The target was a fluoroacetyl-CoA-specific thioesterase-like domain-containing protein from Thermotogota.

Target sequence: MTNLELLRGQSKTVERVVDESCLWNEDQEMAMFSYASTSGLSALVFHVAYEMIQPFLDENEVSVVIAADVRHISPVHVSERLAVGVKVIDIQDNRIKMRGVIMKGESKVLEMEFVRAVVSRNYLRRISIEKTT

Starting nanobody, numbered sequentially along the chain: QVQLQESGGGLVQAGGSLRLSCAASGYTSGIQVVGWYRQAPGKEREFVAAIYWDGDTNYADSVKGRFTISRDNAKNTVYLQMNSLKPEDTAVYYCAAAVRDPGGLAYWGQGTQVTVSS

This is the structural model for those sequences.
Amino acid sequence: MTNLELLRGQSKTVERVVDESCLWNEDQEMAMFSYASTSGLSALVFHVAYEMIQPFLDENEVSVVIAADVRHISPVHVSERLAVGVKVIDIQDNRIKMRGVIMKGESKVLEMEFVRAVVSRNYLRRISIEKTT
Amino acid sequence: QVQLQESGGGLVQAGGSLRLSCAASGYTSGIQVVGWYRQAPGKEREFVAAIYWDGDTNYADSVKGRFTISRDNAKNTVYLQMNSLKPEDTAVYYCAAAVRDPGGLAYWGQGTQVTVSS
């Protein structure tokens, strides 16, 4: 049984404060209202999942998001305090299927299904070096 | 190589407590996380709790507030304190370790039976 199989059925929920990196500023007029963007909120979910997964990988492995289906349900602002939860749904080969949710109190802010792939750090380094030489 | 040995299982009445131990030997400095898993007859193995190299912990929802995972680095031992036990906690409990070694293989103990009578 692989280290990856140890993740099956795990979930993690953490508290996060929405900071400026999440600011929705595509529309300059609306930026003054300090709404959080869907992409910024999605990054909170992805980072929690990354932190949960990486300790189970060997030193030459990293996980990356390769697919996501996101539903942004209700608005939130920069500085708000949210609960960010992730859950492992399935593991097949090097792919980890996950669900994510963001809550403000009892109200759902965002939900998603996403897939992380475990890939070689050495392979990624080698491709990057070959492009620059 | 890492070897894991569980102990502390047994028969207990509902509402009671047990403390499981997982003693690690061999290449223990490479351990990144130790977890407890359980399997009841006819069911899939499920996650119970984990402790990470930095001391962070994670629990399944079904055991939060009742179970506590801890580590004694001097003894290379991880404990699972199980309180307020219920008949549905009856299972074989396994400890497992993820290590930094190439190949990404987990190390498993042999399991210890926990039986909670009503």

All structures and effects on binding described here were predicted by computation, and none was measured.

## Mutant 1: position 106

Ala106→Gln was predicted to be harmful. In CDR3, Ala106 had rested against target Leu6 while its backbone hydrogen-bonded to target Met1 and Asn3. The mutant could not be placed reliably, perhaps because the longer side chain disturbed this close fit.

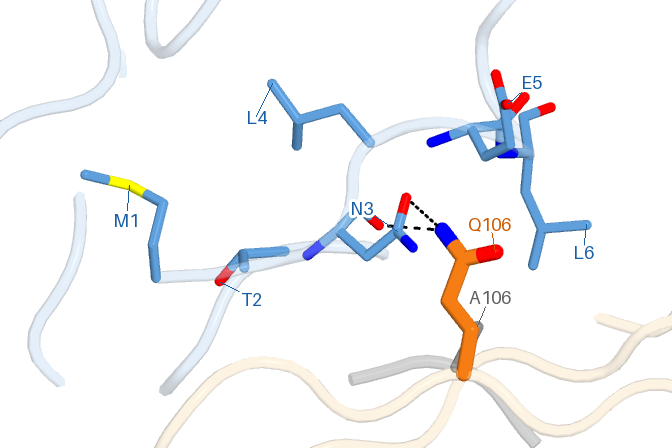
Ala106→Gln near target Met1, Asn3 and Leu6, with the old side chain gray, the new one orange and target residues blue. Here and below, any dashes link polar atoms that lie close in one sampled model; only those that persist from model to model count as bonds in the text.

## Mutant 2: positions 58, 59 and 102

Asn58→Thr + Tyr59→Arg + Pro102→Asn improved predicted binding, and this mutant became the working design. In CDR2, Asn58 had hydrogen-bonded to Gln10 and Ser11 on a target strand, whereas Thr58 packed against neighboring Lys12. Arg59 only grazed target Ser11, and Asn102, like the proline, hardly reached target Asp58. Elsewhere, binder Gln32, Ala96 and Asp101 gained contacts with target Pro55, Leu6 and Asp58, respectively. No single change could be credited.

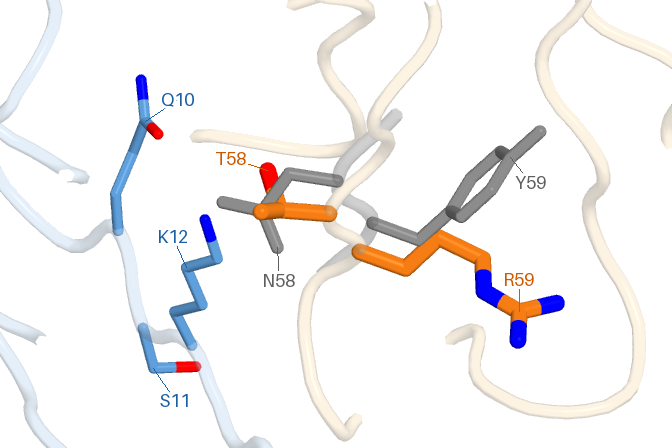
Asn58→Thr + Tyr59→Arg beside target Gln10, Ser11 and Lys12.

## Mutant 3: positions 97 and 104

Ala97→Leu + Gly104→Thr was predicted to be severely damaging. Ala97 had lightly touched target Asn3 and Leu6, and the Gly104 backbone had hydrogen-bonded to target Asn3 and Asp58. No dependable complex emerged, and added bulk at either site may have displaced CDR3.

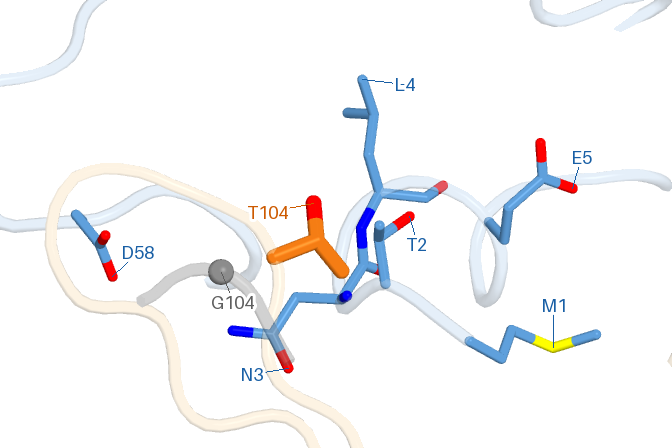
Gly104→Thr overlaid on the earlier pose, near target Asn3 and Asp58.

## Mutant 4: position 104

Gly104→Asp alone sharply reduced predicted binding and left the pose uncertain. Glycine permits close approaches and backbone angles that other residues resist, which its hydrogen bonds may have required. A carboxylate near target Asp58 could also have been repelled.

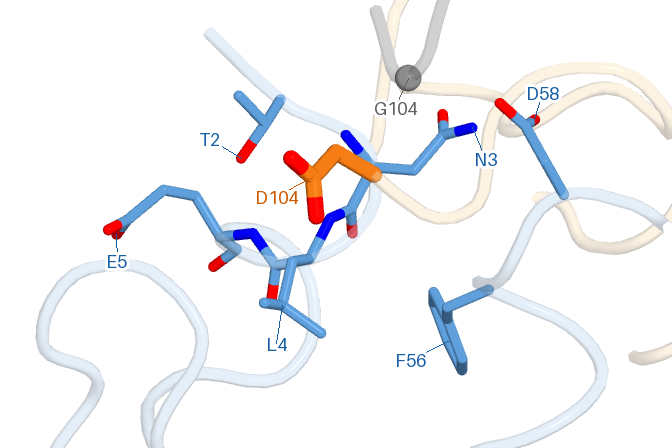
Gly104→Asp near target Asn3, Glu5 and Asp58.

## Mutant 5: position 53

Trp53→Arg was predicted to be helpful and was carried forward. Neither the aromatic ring nor its charged replacement in CDR2 made a lasting contact with the target, so the contacts did not explain the gain.

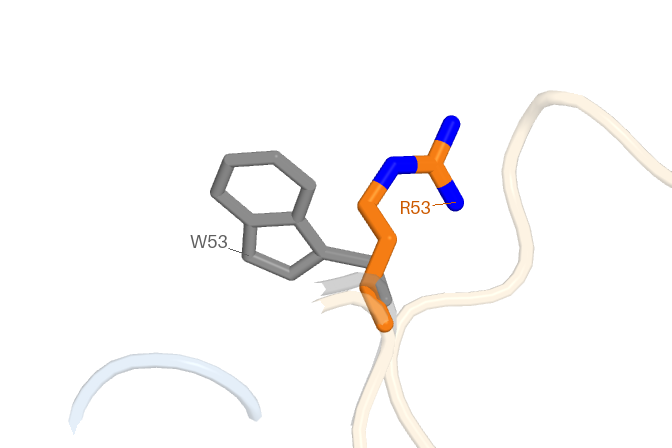
Trp53→Arg, with no target residue close enough to be drawn.

## Mutant 6: positions 56, 105 and 106

With Asp56→Asn + Leu105→Arg + Ala106→Val, predicted binding was greatly reduced. Neutral asparagine could not preserve the salt bridge from Asp56 to target Lys12, while the other changes brought charge and branching beside the target's N-terminus. Any of these might have accounted for the lack of a credible pose.

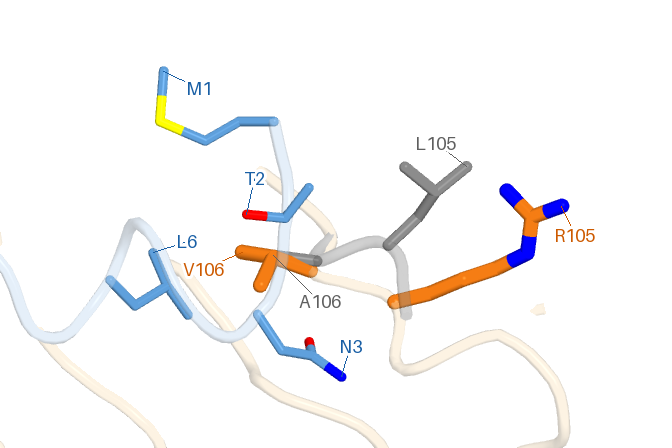
Leu105→Arg + Ala106→Val overlaid on the earlier pose, near target Met1, Asn3 and Leu6.

## Mutant 7: positions 52, 104 and 106

Tyr52→Phe + Gly104→Asn + Ala106→Ser was predicted to be very harmful. Tyr52 had lain against target Pro55 and Phe56 and hydrogen-bonded to target Gln10, and phenylalanine offered the ring without the hydroxyl. The binding mode was unresolved, and losing Gly104 may by itself have been enough.

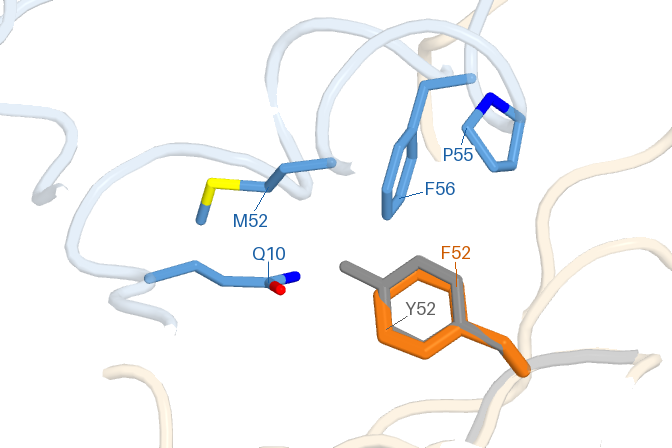
Tyr52→Phe overlaid on the earlier pose, among target Gln10, Met52, Pro55 and Phe56.

## Mutant 8: positions 101, 104 and 105

Asp101→Ser + Gly104→Arg + Leu105→Ile reduced predicted binding steeply. Asp101 and Leu105 had only brushed the target, whereas Gly104 had bonded backbone to backbone with target Asn3. The glycine was thus the likeliest cause, though there was no trustworthy pose to confirm it.

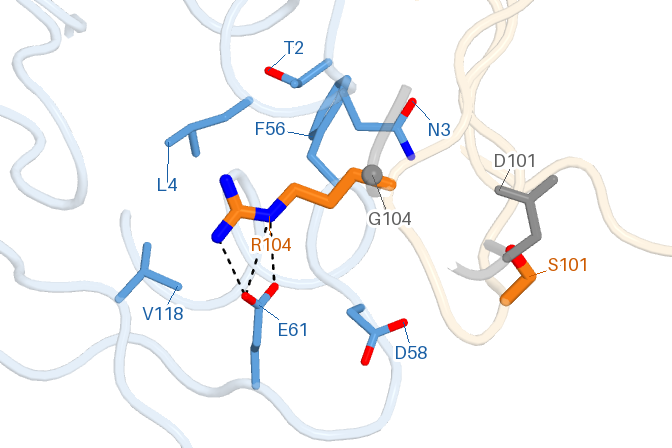
Asp101→Ser + Gly104→Arg near target Asn3, Phe56 and Asp58.

## Mutant 9: position 96

Ala96→Gly was predicted to be damaging. At the base of CDR3, alanine had packed against target Leu6, which glycine scarcely reached. Even a methyl group apparently gave useful cover to this hydrophobic residue.

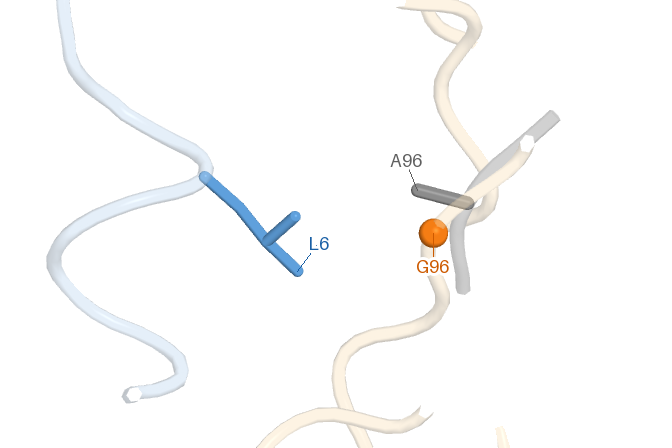
Ala96→Gly beside target Leu6.

## Mutant 10: positions 104 and 105

Predicted binding was much reduced by Gly104→Arg + Leu105→Gly, and no convincing complex was found. A glycine one position along did not appear to substitute for Gly104 and its backbone bond to target Asn3.

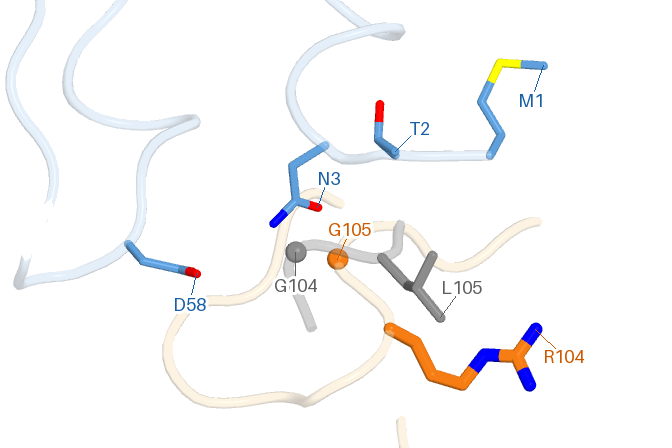
Gly104→Arg + Leu105→Gly overlaid on the earlier pose, near target Met1, Thr2, Asn3 and Asp58.

## Mutant 11: position 106

Ala106→Val on its own was predicted to be harmful. Valine packed against target Asn3 and Leu6 but lost alanine's backbone hydrogen bonds. The pose shifted: binder Tyr52 exchanged target Phe56 for Met52, and binder Ala96 and Ala98 lost their packing against target Leu6 and Asn3, respectively. Branching next to the backbone may have pushed CDR3 out of place.

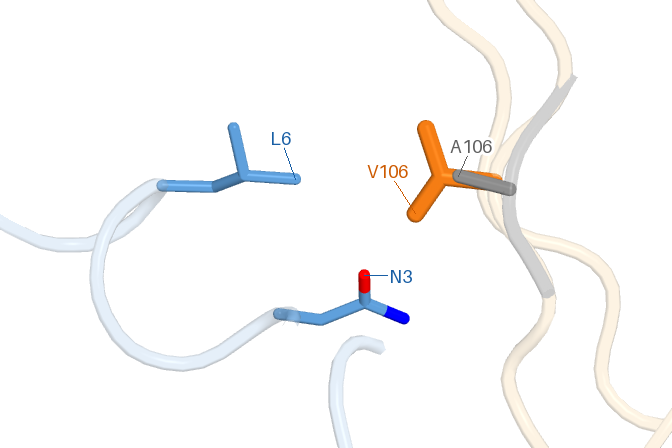
Ala106→Val near target Asn3 and Leu6, with the old binder overlaid on the new pose.

## Mutant 12: positions 59 and 99

Arg59→Lys + Val99→Leu reduced predicted binding. Lys59 still skimmed target Ser11, Leu99 kept the backbone hydrogen bond to target Asn3, and binder Tyr52 gained one to the backbone of target Met52. These contacts offered no reason for the loss.

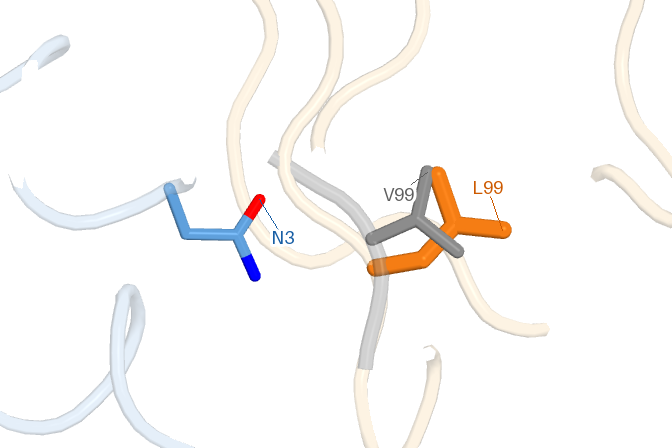
Val99→Leu beside target Asn3.

## Mutant 13: position 58

Thr58→Leu was predicted to be damaging. Both residues packed against target Lys12, and binder Tyr52 again gained its bond to target Met52, so no lost contact was evident. The smaller, polar threonine may have better suited the polar target strand.

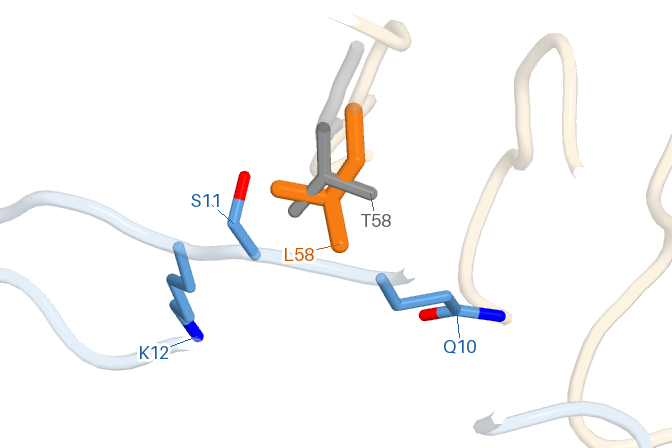
Thr58→Leu beside target Gln10, Ser11 and Lys12.

## Mutant 14: positions 101 and 105

Asp101→Ala + Leu105→Asp was predicted to be highly damaging. Asp101 had made only glancing contact with target Asp58, and Leu105 with target Met1 through Asn3, which hardly explained why the mutant had no reliable pose. Moving the negative charge or removing the leucine may have reshaped CDR3.

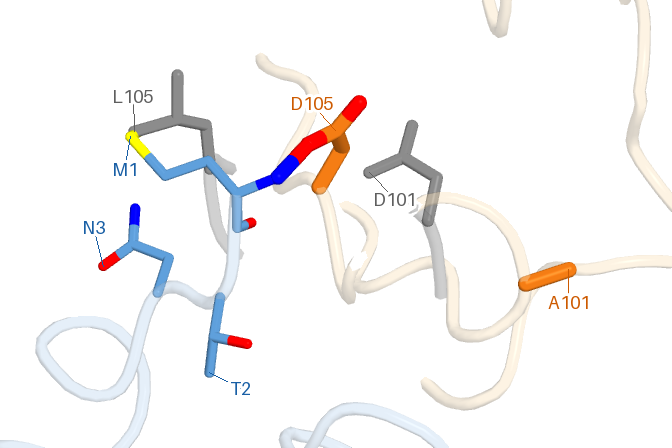
Asp101→Ala + Leu105→Asp with target Met1, Thr2 and Asn3.

## Mutant 15: positions 98 and 106

Ala98→Ile + Ala106→Gln was predicted to be strongly advantageous and became the working design. Ala98 had packed against target Asn3 and Phe56, whereas isoleucine spanned Leu6 and Phe56, two hydrophobic residues on target helices. Gln106 stayed against target Leu6 and used its side-chain amide, in place of the backbone, to hydrogen-bond to target Met1 and Asn3.

Binder Tyr52 gained contacts with target Met52, and Thr58 with target Gln10, while binder Gln32, Ala96 and Val99 gave up contacts. Since Gln106 alone had been unfavorable in the starting design, its effect probably depended on Ile98 or the intervening changes. Ile98 was never tested alone.

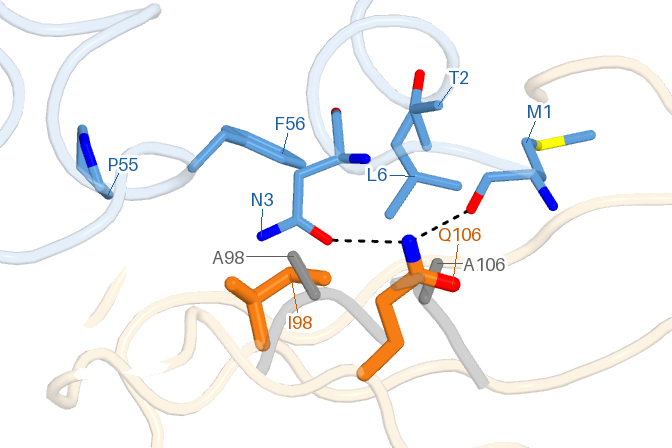
Ala98→Ile + Ala106→Gln among target Met1, Asn3, Leu6 and Phe56.

## Mutant 16: positions 32, 33 and 56

Gln32→Asp + Val33→Leu + Asp56→Leu greatly reduced predicted binding. In CDR1, Gln32 had grazed target Pro55, and Val33 had rested on target Phe56. Asp56 had paired with target Lys12, despite the like charge of nearby target Glu51. The mutant's placement was uncertain, possibly through loss of that salt bridge or crowding at target Phe56.

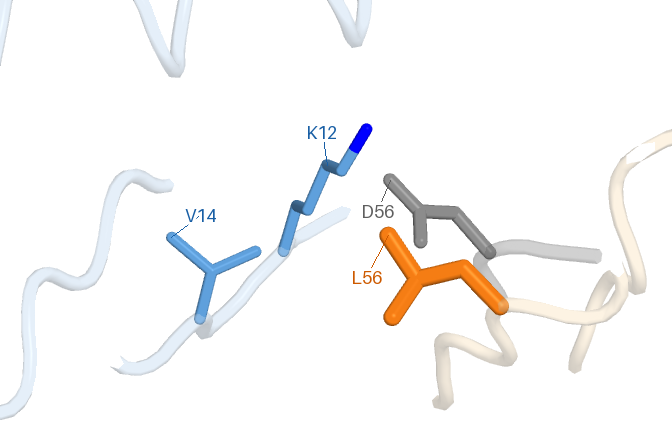
Asp56→Leu near target Lys12 and Val14.

## The final design and the target's preferences

Mutant 15 was the best overall, with predicted binding far better than at the start. It carried Trp53→Arg + Asn58→Thr + Tyr59→Arg + Ala98→Ile + Pro102→Asn + Ala106→Gln.

Final sequence: QVQLQESGGGLVQAGGSLRLSCAASGYTSGIQVVGWYRQAPGKEREFVAAIYRDGDTTRADSVKGRFTISRDNAKNTVYLQMNSLKPEDTAVYYCAAIVRDNGGLQYWGQGTQVTVSS

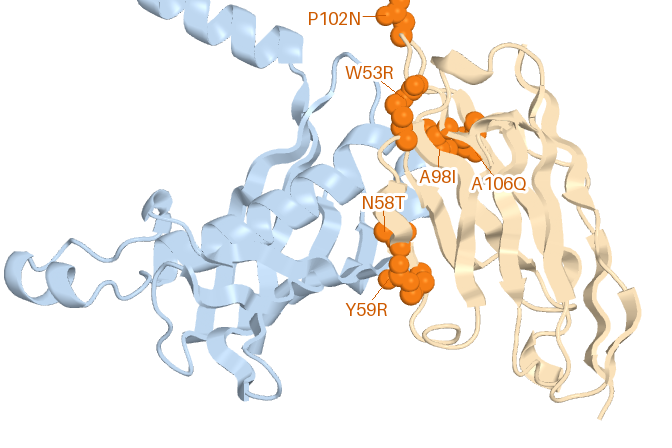
The final complex, with the target pale blue, the binder pale orange and side chains that differ from the start as orange spheres.

The predictions favored nonpolar cover for target Leu6 and Phe56. Binder Tyr37 and Trp108 covered the former, Val33 and Tyr52 the latter, and Ile98 both. At target Met1 and Asn3, they favored hydrogen bonds from CDR3, with glycine at 104 and glutamine at 106 when accompanied by Ile98. Along the target strand from Gln10 to Lys12, the preferred design offered polar partners: the Tyr52 hydroxyl, acidic Asp56, small Thr58 and the Arg59 backbone. Framework Asp61 added a salt bridge to target Lys87.

The predictions argued most consistently against replacing binder Gly104. They also disfavored glycine at 96, leucine at 58 and valine at 106. Every mutant lacking binder Asp56 or Leu105 fared much worse, although neither residue was changed alone.